The target is a DNA-binding transcriptional regulator, possibly a single domain of it.

Target sequence: MELEKLPLEQRVEQMKHTRLRPKDAAALFRVTRQALYKWMKDPEMAFPRPQKVNKNYAFWIEYDLRTWAETKGIDLTGPTK

Starting nanobody, numbered sequentially along the chain: QVQLVESGGGVVQTGDSLMLSCTVSGHSLSDLAAGWFRQTPRKQREFVAAINRIGTRTIYGNSVKGRFTVSRDNAKNMVYLRMNSLKPEDTAVYFCAVTVAVGTLESSEKYYDYWGQGTQVTVSS

Predicted structure:
């Protein structure tokens, strides 16, 4: 309920430490995981590469994905969760 | 810590142009989305314009669309509002405001955490 009122610096840091598994990353953009992987292969999209802990565990940082969206003019505003 | 100071307000005539500036200190503007709001004594605060943190998206209130332009200079930590074709109805105190918004851009004042003190713009007939 009070999460929207976290201090400015804390909200930025929280986003920089939030890990998104492929399912959650796809949900952020309202697309399928297959679409995300196609974006990674498309030089025009230049979608960020995930970090891999091992062959079965990969993630993106939320801040990085949101920053990429801004550079592409993709608007994430709206009913998302 | 984060402080916003508006400048550039004043008295102008109908049809004039005016540019407002907002100087941000205490935090890098490059992390922040910015917005402009205005208030008259008899009305609730009205959304004017907003710009995302890298300047690739802008949104405007209906009453100012086509006449006002919001911009930013992250290297100088400044946000601007150029107001063209000013009307008496534009008379108000103008506030700049900022928030963390990466990938989104909001027009409701509830999303903005830090606010300036405002600068008066008066447009005479």

All structures and outcomes here are computed predictions, and none comes from a laboratory measurement.

## Round 1: CDR1 and CDR3

Mutating binder leucine 32 to phenylalanine, glycine 103 to leucine and threonine 104 to arginine is predicted to diminish binding. In the starting design, our template, Leu32 rests against target Leu8, Gly103 hydrogen-bonds through its backbone to target Glu70 and Leu76, and Thr104 touches target Leu76 and Thr77. The variant cannot be placed reliably, perhaps because larger side chains crowd this close approach.

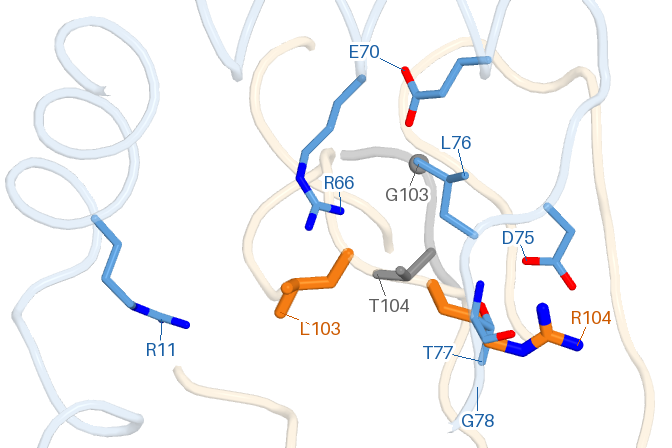
Glycine 103 to leucine and threonine 104 to arginine, overlaid on the earlier pose near target Glu70, Leu76 and Thr77, with old side chains gray, new ones orange and target residues blue. Only one of the repeated predictions is pictured each time, with dashes for its possible hydrogen bonds; the text goes by what most predictions agree on, which may be fewer bonds.

## Round 2: CDR2 and CDR3

Threonine 56 to isoleucine, arginine 57 to aspartate and valine 100 to alanine are together predicted to be damaging. The template's Thr56 hydrogen-bonds to the backbone of target Glu70, Arg57 pairs with target Asp75, and Val100 contacts target Leu8, Arg11 and Val12. No dependable pose emerges. Losing a hydroxyl, reversing a charge and shrinking a nonpolar group could each contribute.

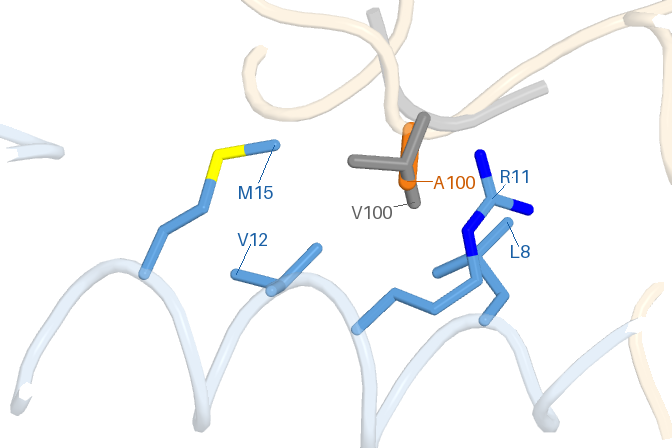
Valine 100 to alanine beside target Leu8, Arg11, Val12 and Met15.

## Round 3: Positions 27, 103 and 113

Changing histidine 27 to phenylalanine, glycine 103 to arginine and aspartate 113 to glutamate is predicted to diminish binding. Binder His27 normally touches target Leu8, and Asp113 forms a salt bridge with target Arg11. The new arrangement is uncertain, but replacing Gly103 is a suspect shared with round 1.

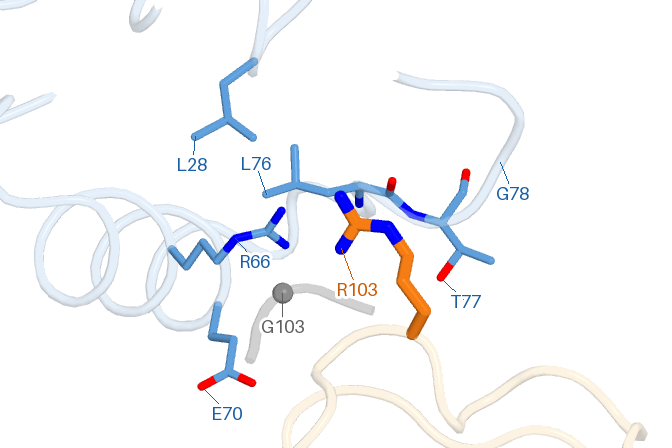
Glycine 103 to arginine, overlaid on the earlier pose near target Glu70, Leu76 and Thr77.

## Round 4: Positions 54, 100 and 111

Isoleucine 54 to leucine, valine 100 to leucine and tyrosine 111 to aspartate are predicted to boost binding. Binder Leu54 keeps the contacts with target Glu70 and Thr71, while Leu100 retains target Arg11 and Val12 but leaves Leu8. Position 111 has no steady partner before or after. Binder Asp31 gains a hydrogen bond to target Tyr63, suggesting a subtle reseating that no single mutation can claim. This becomes the template.

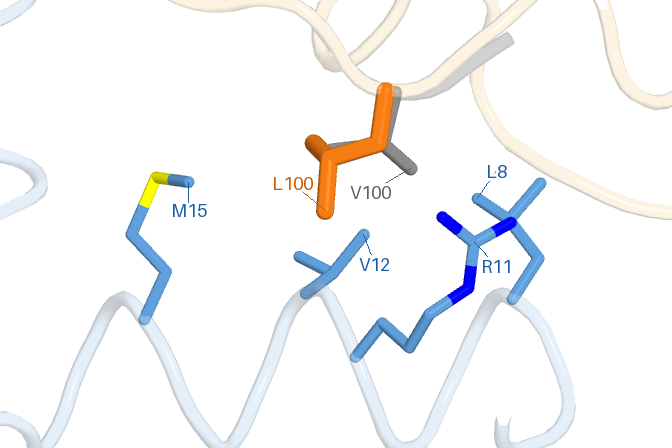
Valine 100 to leucine among target Leu8, Arg11, Val12 and Met15.

## Round 5: All three loops

Leucine 32 to tyrosine, arginine 57 to histidine and valine 102 to glutamine are predicted to be severely damaging. The template's Val102 nestles against target Met15, Tyr63 and Arg66, with a backbone hydrogen bond to Arg66. The variant has no trustworthy placement. Polar glutamine may suit that pocket poorly, and the shorter, mostly neutral histidine is a weak substitute opposite target Asp75.

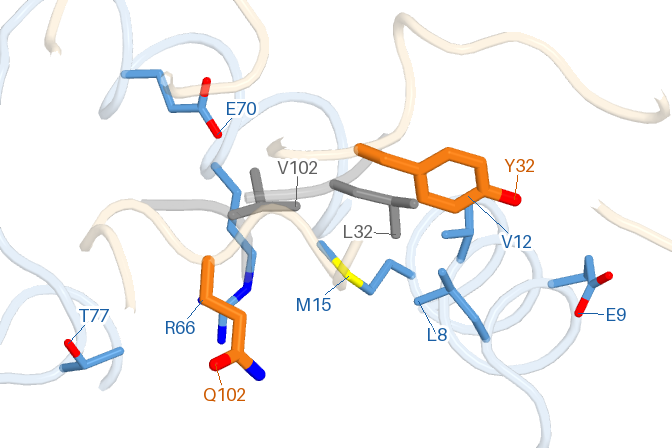
Valine 102 to glutamine and leucine 32 to tyrosine, with target Leu8, Met15 and Arg66.

## Round 6: Positions 26, 103 and 105

With glycine 26 to phenylalanine, glycine 103 to lysine and leucine 105 to proline, predicted binding diminishes. Binder position 26 loses its faint contact with target Glu9. Lys103 only grazes target Glu70 and Thr77, without glycine's hydrogen bonds. Pro105 loses the backbone bond to target Thr77, consistent with proline lacking an amide hydrogen.

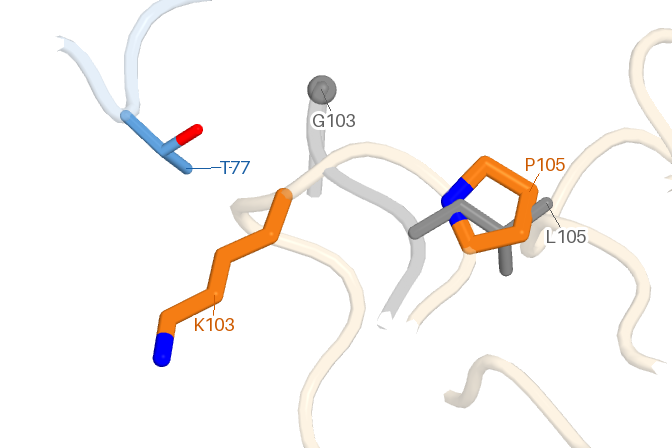
Glycine 103 to lysine and leucine 105 to proline near target Thr77, with the old binder overlaid on the new pose.

## Round 7: Within CDR1

Histidine 27 to lysine with leucine 32 to tyrosine is predicted to be damaging. Both binder positions lose target Leu8, and position 27 also loses Glu9. Binder Asp31 lets go of target Val12 and Tyr63, suggesting that the loop as a whole sits less well.

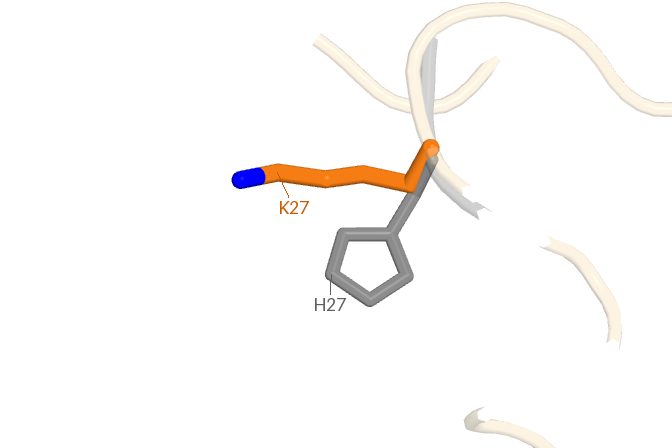
Histidine 27 to lysine, with the old binder overlaid on the new pose and no target residue close enough to draw.

## Round 8: Positions 53 and 108

Arginine 53 to lysine with serine 108 to aspartate is predicted to be advantageous. Binder Lys53 keeps arginine's hydrogen bonds to target Tyr63 and Thr67 and now lies against both. The salt bridge to target Glu70 gives way to backbone hydrogen bonds from binder Lys53 and Leu54. The slimmer lysine may let CDR2 settle closer, although Asp108, which like serine has no steady contact, could contribute. Both mutations enter the template.

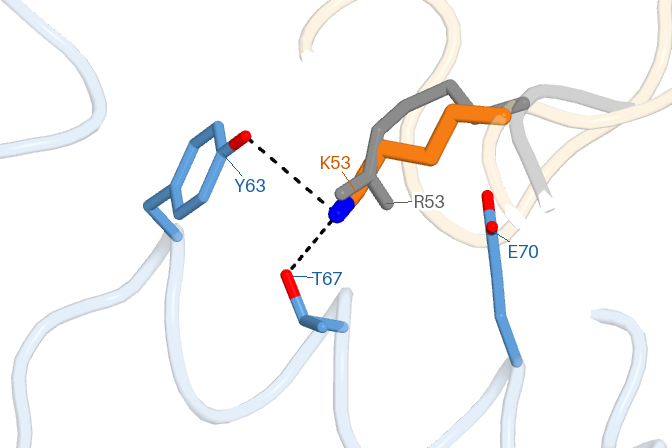
Arginine 53 to lysine beside target Tyr63, Thr67 and Glu70.

## Round 9: Positions 57 and 111

Mutating arginine 57 to tyrosine and aspartate 111 to asparagine is predicted to diminish binding sharply. In the current template, Arg57 pairs with target Asp75, and Asp111 now pairs with target Lys81. Neutral replacements cannot form these salt bridges, which may explain why no convincing complex is found.

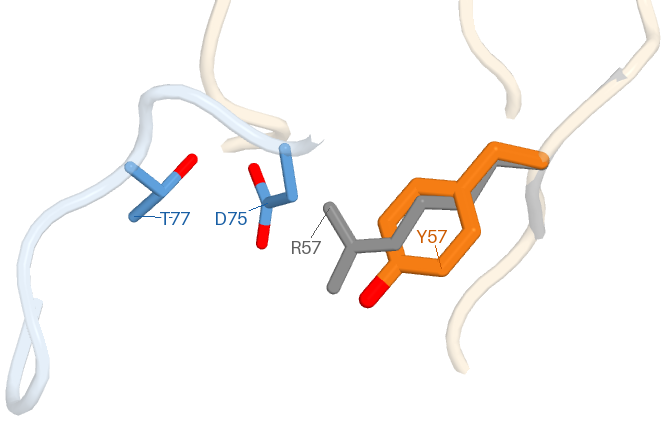
Arginine 57 to tyrosine, overlaid on the earlier pose near target Asp75 and Thr77.

## Round 10: Within CDR2

Lysine 53 to threonine with leucine 54 to phenylalanine is predicted to be highly damaging. The pose becomes uncertain. Threonine is probably too short to reproduce lysine's bonds to target Tyr63 and Thr67, and a rigid ring may fit poorly where leucine meets target Glu70 and Thr71.

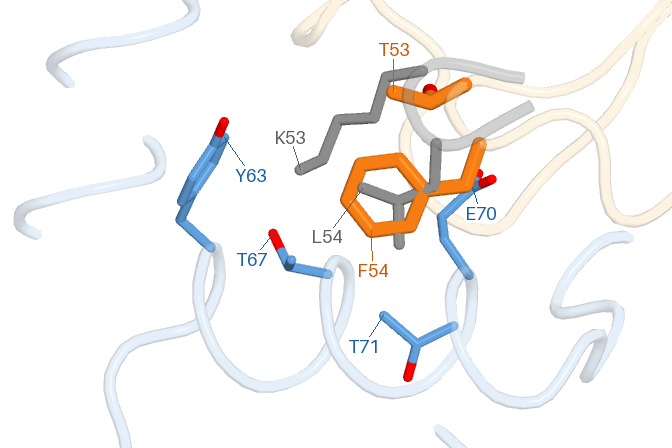
Lysine 53 to threonine and leucine 54 to phenylalanine beside target Tyr63, Thr67, Glu70 and Thr71.

## Round 11: Positions 27, 100 and 114

Histidine 27 to tyrosine, leucine 100 to glutamate and tyrosine 114 to arginine are predicted to be tolerated, with little net change. Binder Tyr27 keeps target Val12 and adds Glu9. Glu100 gives up target Val12 and Met15 but touches Leu8 and forms a salt bridge with Arg11. Arg114 turns a hydrogen bond with target Glu9 into a salt bridge. New charge pairs may offset lost nonpolar contact, and the template stays unchanged.

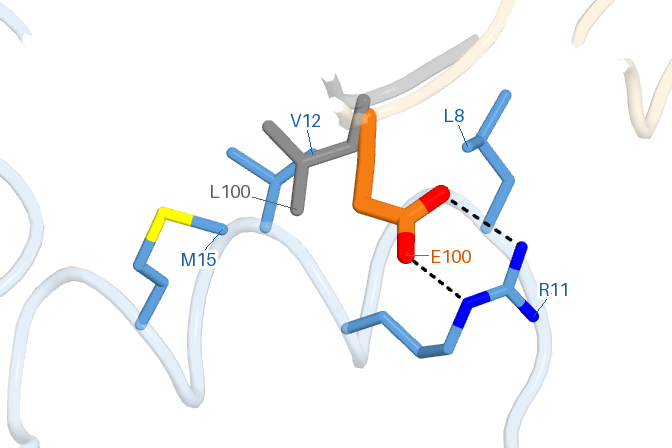
Leucine 100 to glutamate among target Leu8, Arg11, Val12 and Met15.

## Round 12: Within CDR3

Leucine 100 to histidine, valine 102 to histidine and aspartate 113 to glutamine bring a large predicted drop in binding. The template's Leu100 and Val102 both contact target Met15, while Asp113 pairs with target Lys5 and Arg11. With no reliable pose, we can only infer that polar rings fit badly here or that the missing charge matters.

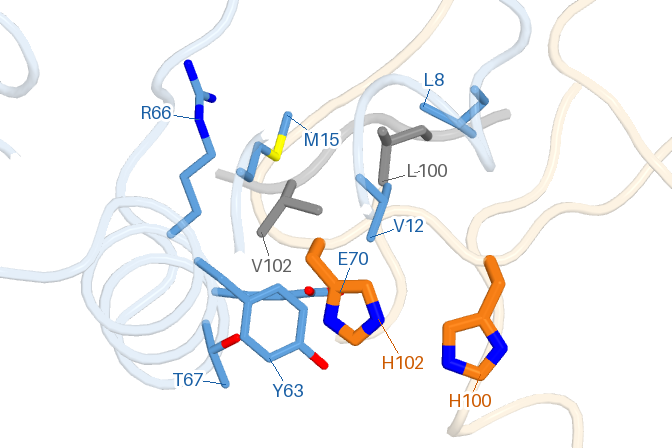
Histidine replacing leucine 100 and valine 102, near target Val12, Met15, Tyr63 and Arg66.

## Round 13: Position 114

Tyrosine 114 to asparagine is predicted to boost binding. Tyrosine lies against target Leu8 and hydrogen-bonds to Glu9, whereas asparagine merely brushes Leu8. Elsewhere, binder Gln1 and Val2 engage target Glu9 and binder Asn52 bonds to target Glu70, although binder Leu105 loses its bond to target Thr77. The benefit of this lone mutation appears indirect, perhaps a slight repositioning of the nanobody. Asn114 joins the template.

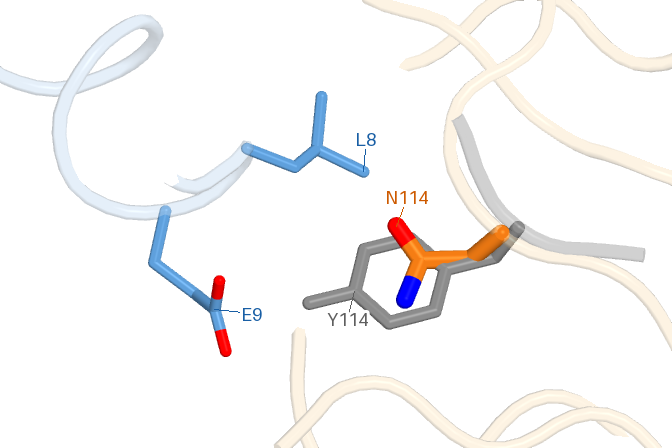
Tyrosine 114 to asparagine beside target Leu8 and Glu9.

## Round 14: Positions 30, 52 and 53

Serine 30 to threonine, asparagine 52 to tyrosine and lysine 53 to leucine are predicted to diminish binding greatly. Binder Ser30 only skims target Tyr63, but Asn52 and Lys53 supply hydrogen bonds to target Glu70, Tyr63 and Thr67. The variant's placement is unresolved, plausibly because a bulky ring and a nonpolar side chain disrupt this network.

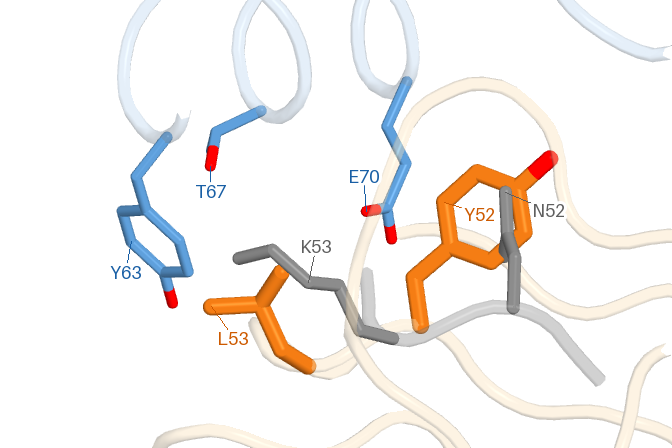
Asparagine 52 to tyrosine and lysine 53 to leucine near target Tyr63, Thr67 and Glu70.

## Round 15: Positions 104 and 106

Threonine 104 to methionine with glutamate 106 to lysine is predicted to be damaging. Binder position 104 trades target Leu76 and Thr77 for Asp75. Glu106's salt bridge to target Lys81 disappears, and the new lysine, possibly repelled, finds no steady partner.

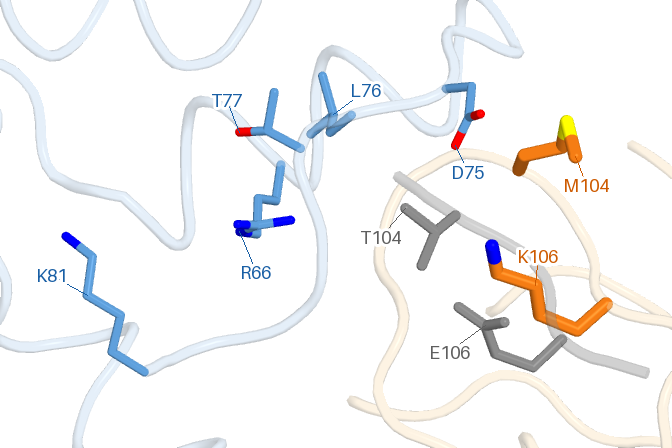
Threonine 104 to methionine and glutamate 106 to lysine near target Asp75, Leu76, Thr77 and Lys81.

## Round 16: Positions 54, 56 and 101

Leucine 54 to glycine, threonine 56 to glutamine and alanine 101 to glycine are predicted to diminish binding markedly. Binder positions 54 and 56 lose their hold on target Thr67, Glu70 and Thr71, while position 101 remains marginal. Binder Arg57 also loses its salt bridge to target Asp75, suggesting that CDR2 loosens broadly.

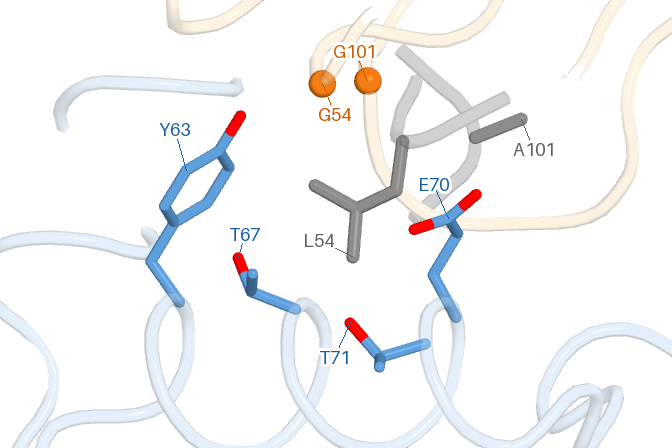
Glycine replacing leucine 54 and alanine 101, near target Tyr63, Thr67, Glu70 and Thr71.

## What the target wants

The best design is the round 13 template, carrying Lys53, Leu54, Leu100, Asp108, Asp111 and Asn114. Its predicted binding is far better than that of the start, with moderate confidence in the modelled interface.

Final sequence: QVQLVESGGGVVQTGDSLMLSCTVSGHSLSDLAAGWFRQTPRKQREFVAAINKLGTRTIYGNSVKGRFTVSRDNAKNMVYLRMNSLKPEDTAVYFCAVTLAVGTLESDEKDYDNWGQGTQVTVSS

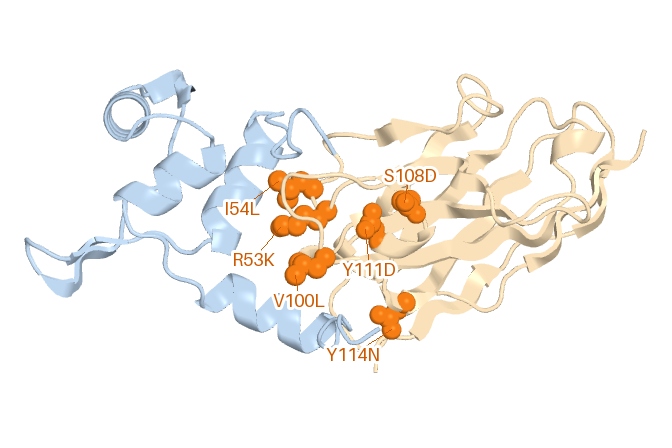
The final complex, with the target pale blue, the binder pale orange and side chains that differ from the start as orange spheres.

Most mutations come in groups, so individual preferences remain inferences. Around target Tyr63, Thr67, Glu70 and Thr71, the predictions favor hydrogen-bonding Asn52, Lys53 and Thr56 beside aliphatic Leu54. Across target Leu8, Val12 and Met15, they favor modest nonpolar side chains at binder positions 32, 100 and 102, although glutamate at 100 is tolerated in one combination. Binder Gly103 and the compact Thr104 suit the close approach to target Leu76.

The predictions also favor complementary charges: binder Arg57 opposite target Asp75, Glu106 opposite target Lys81, and Asp113 opposite target Lys5 and Arg11. At binder position 114, asparagine is preferred to tyrosine despite making less contact. They disfavor combinations that remove those charges, put rings at binder positions 32, 52 or 54, make 102 polar, or give 103 a large side chain.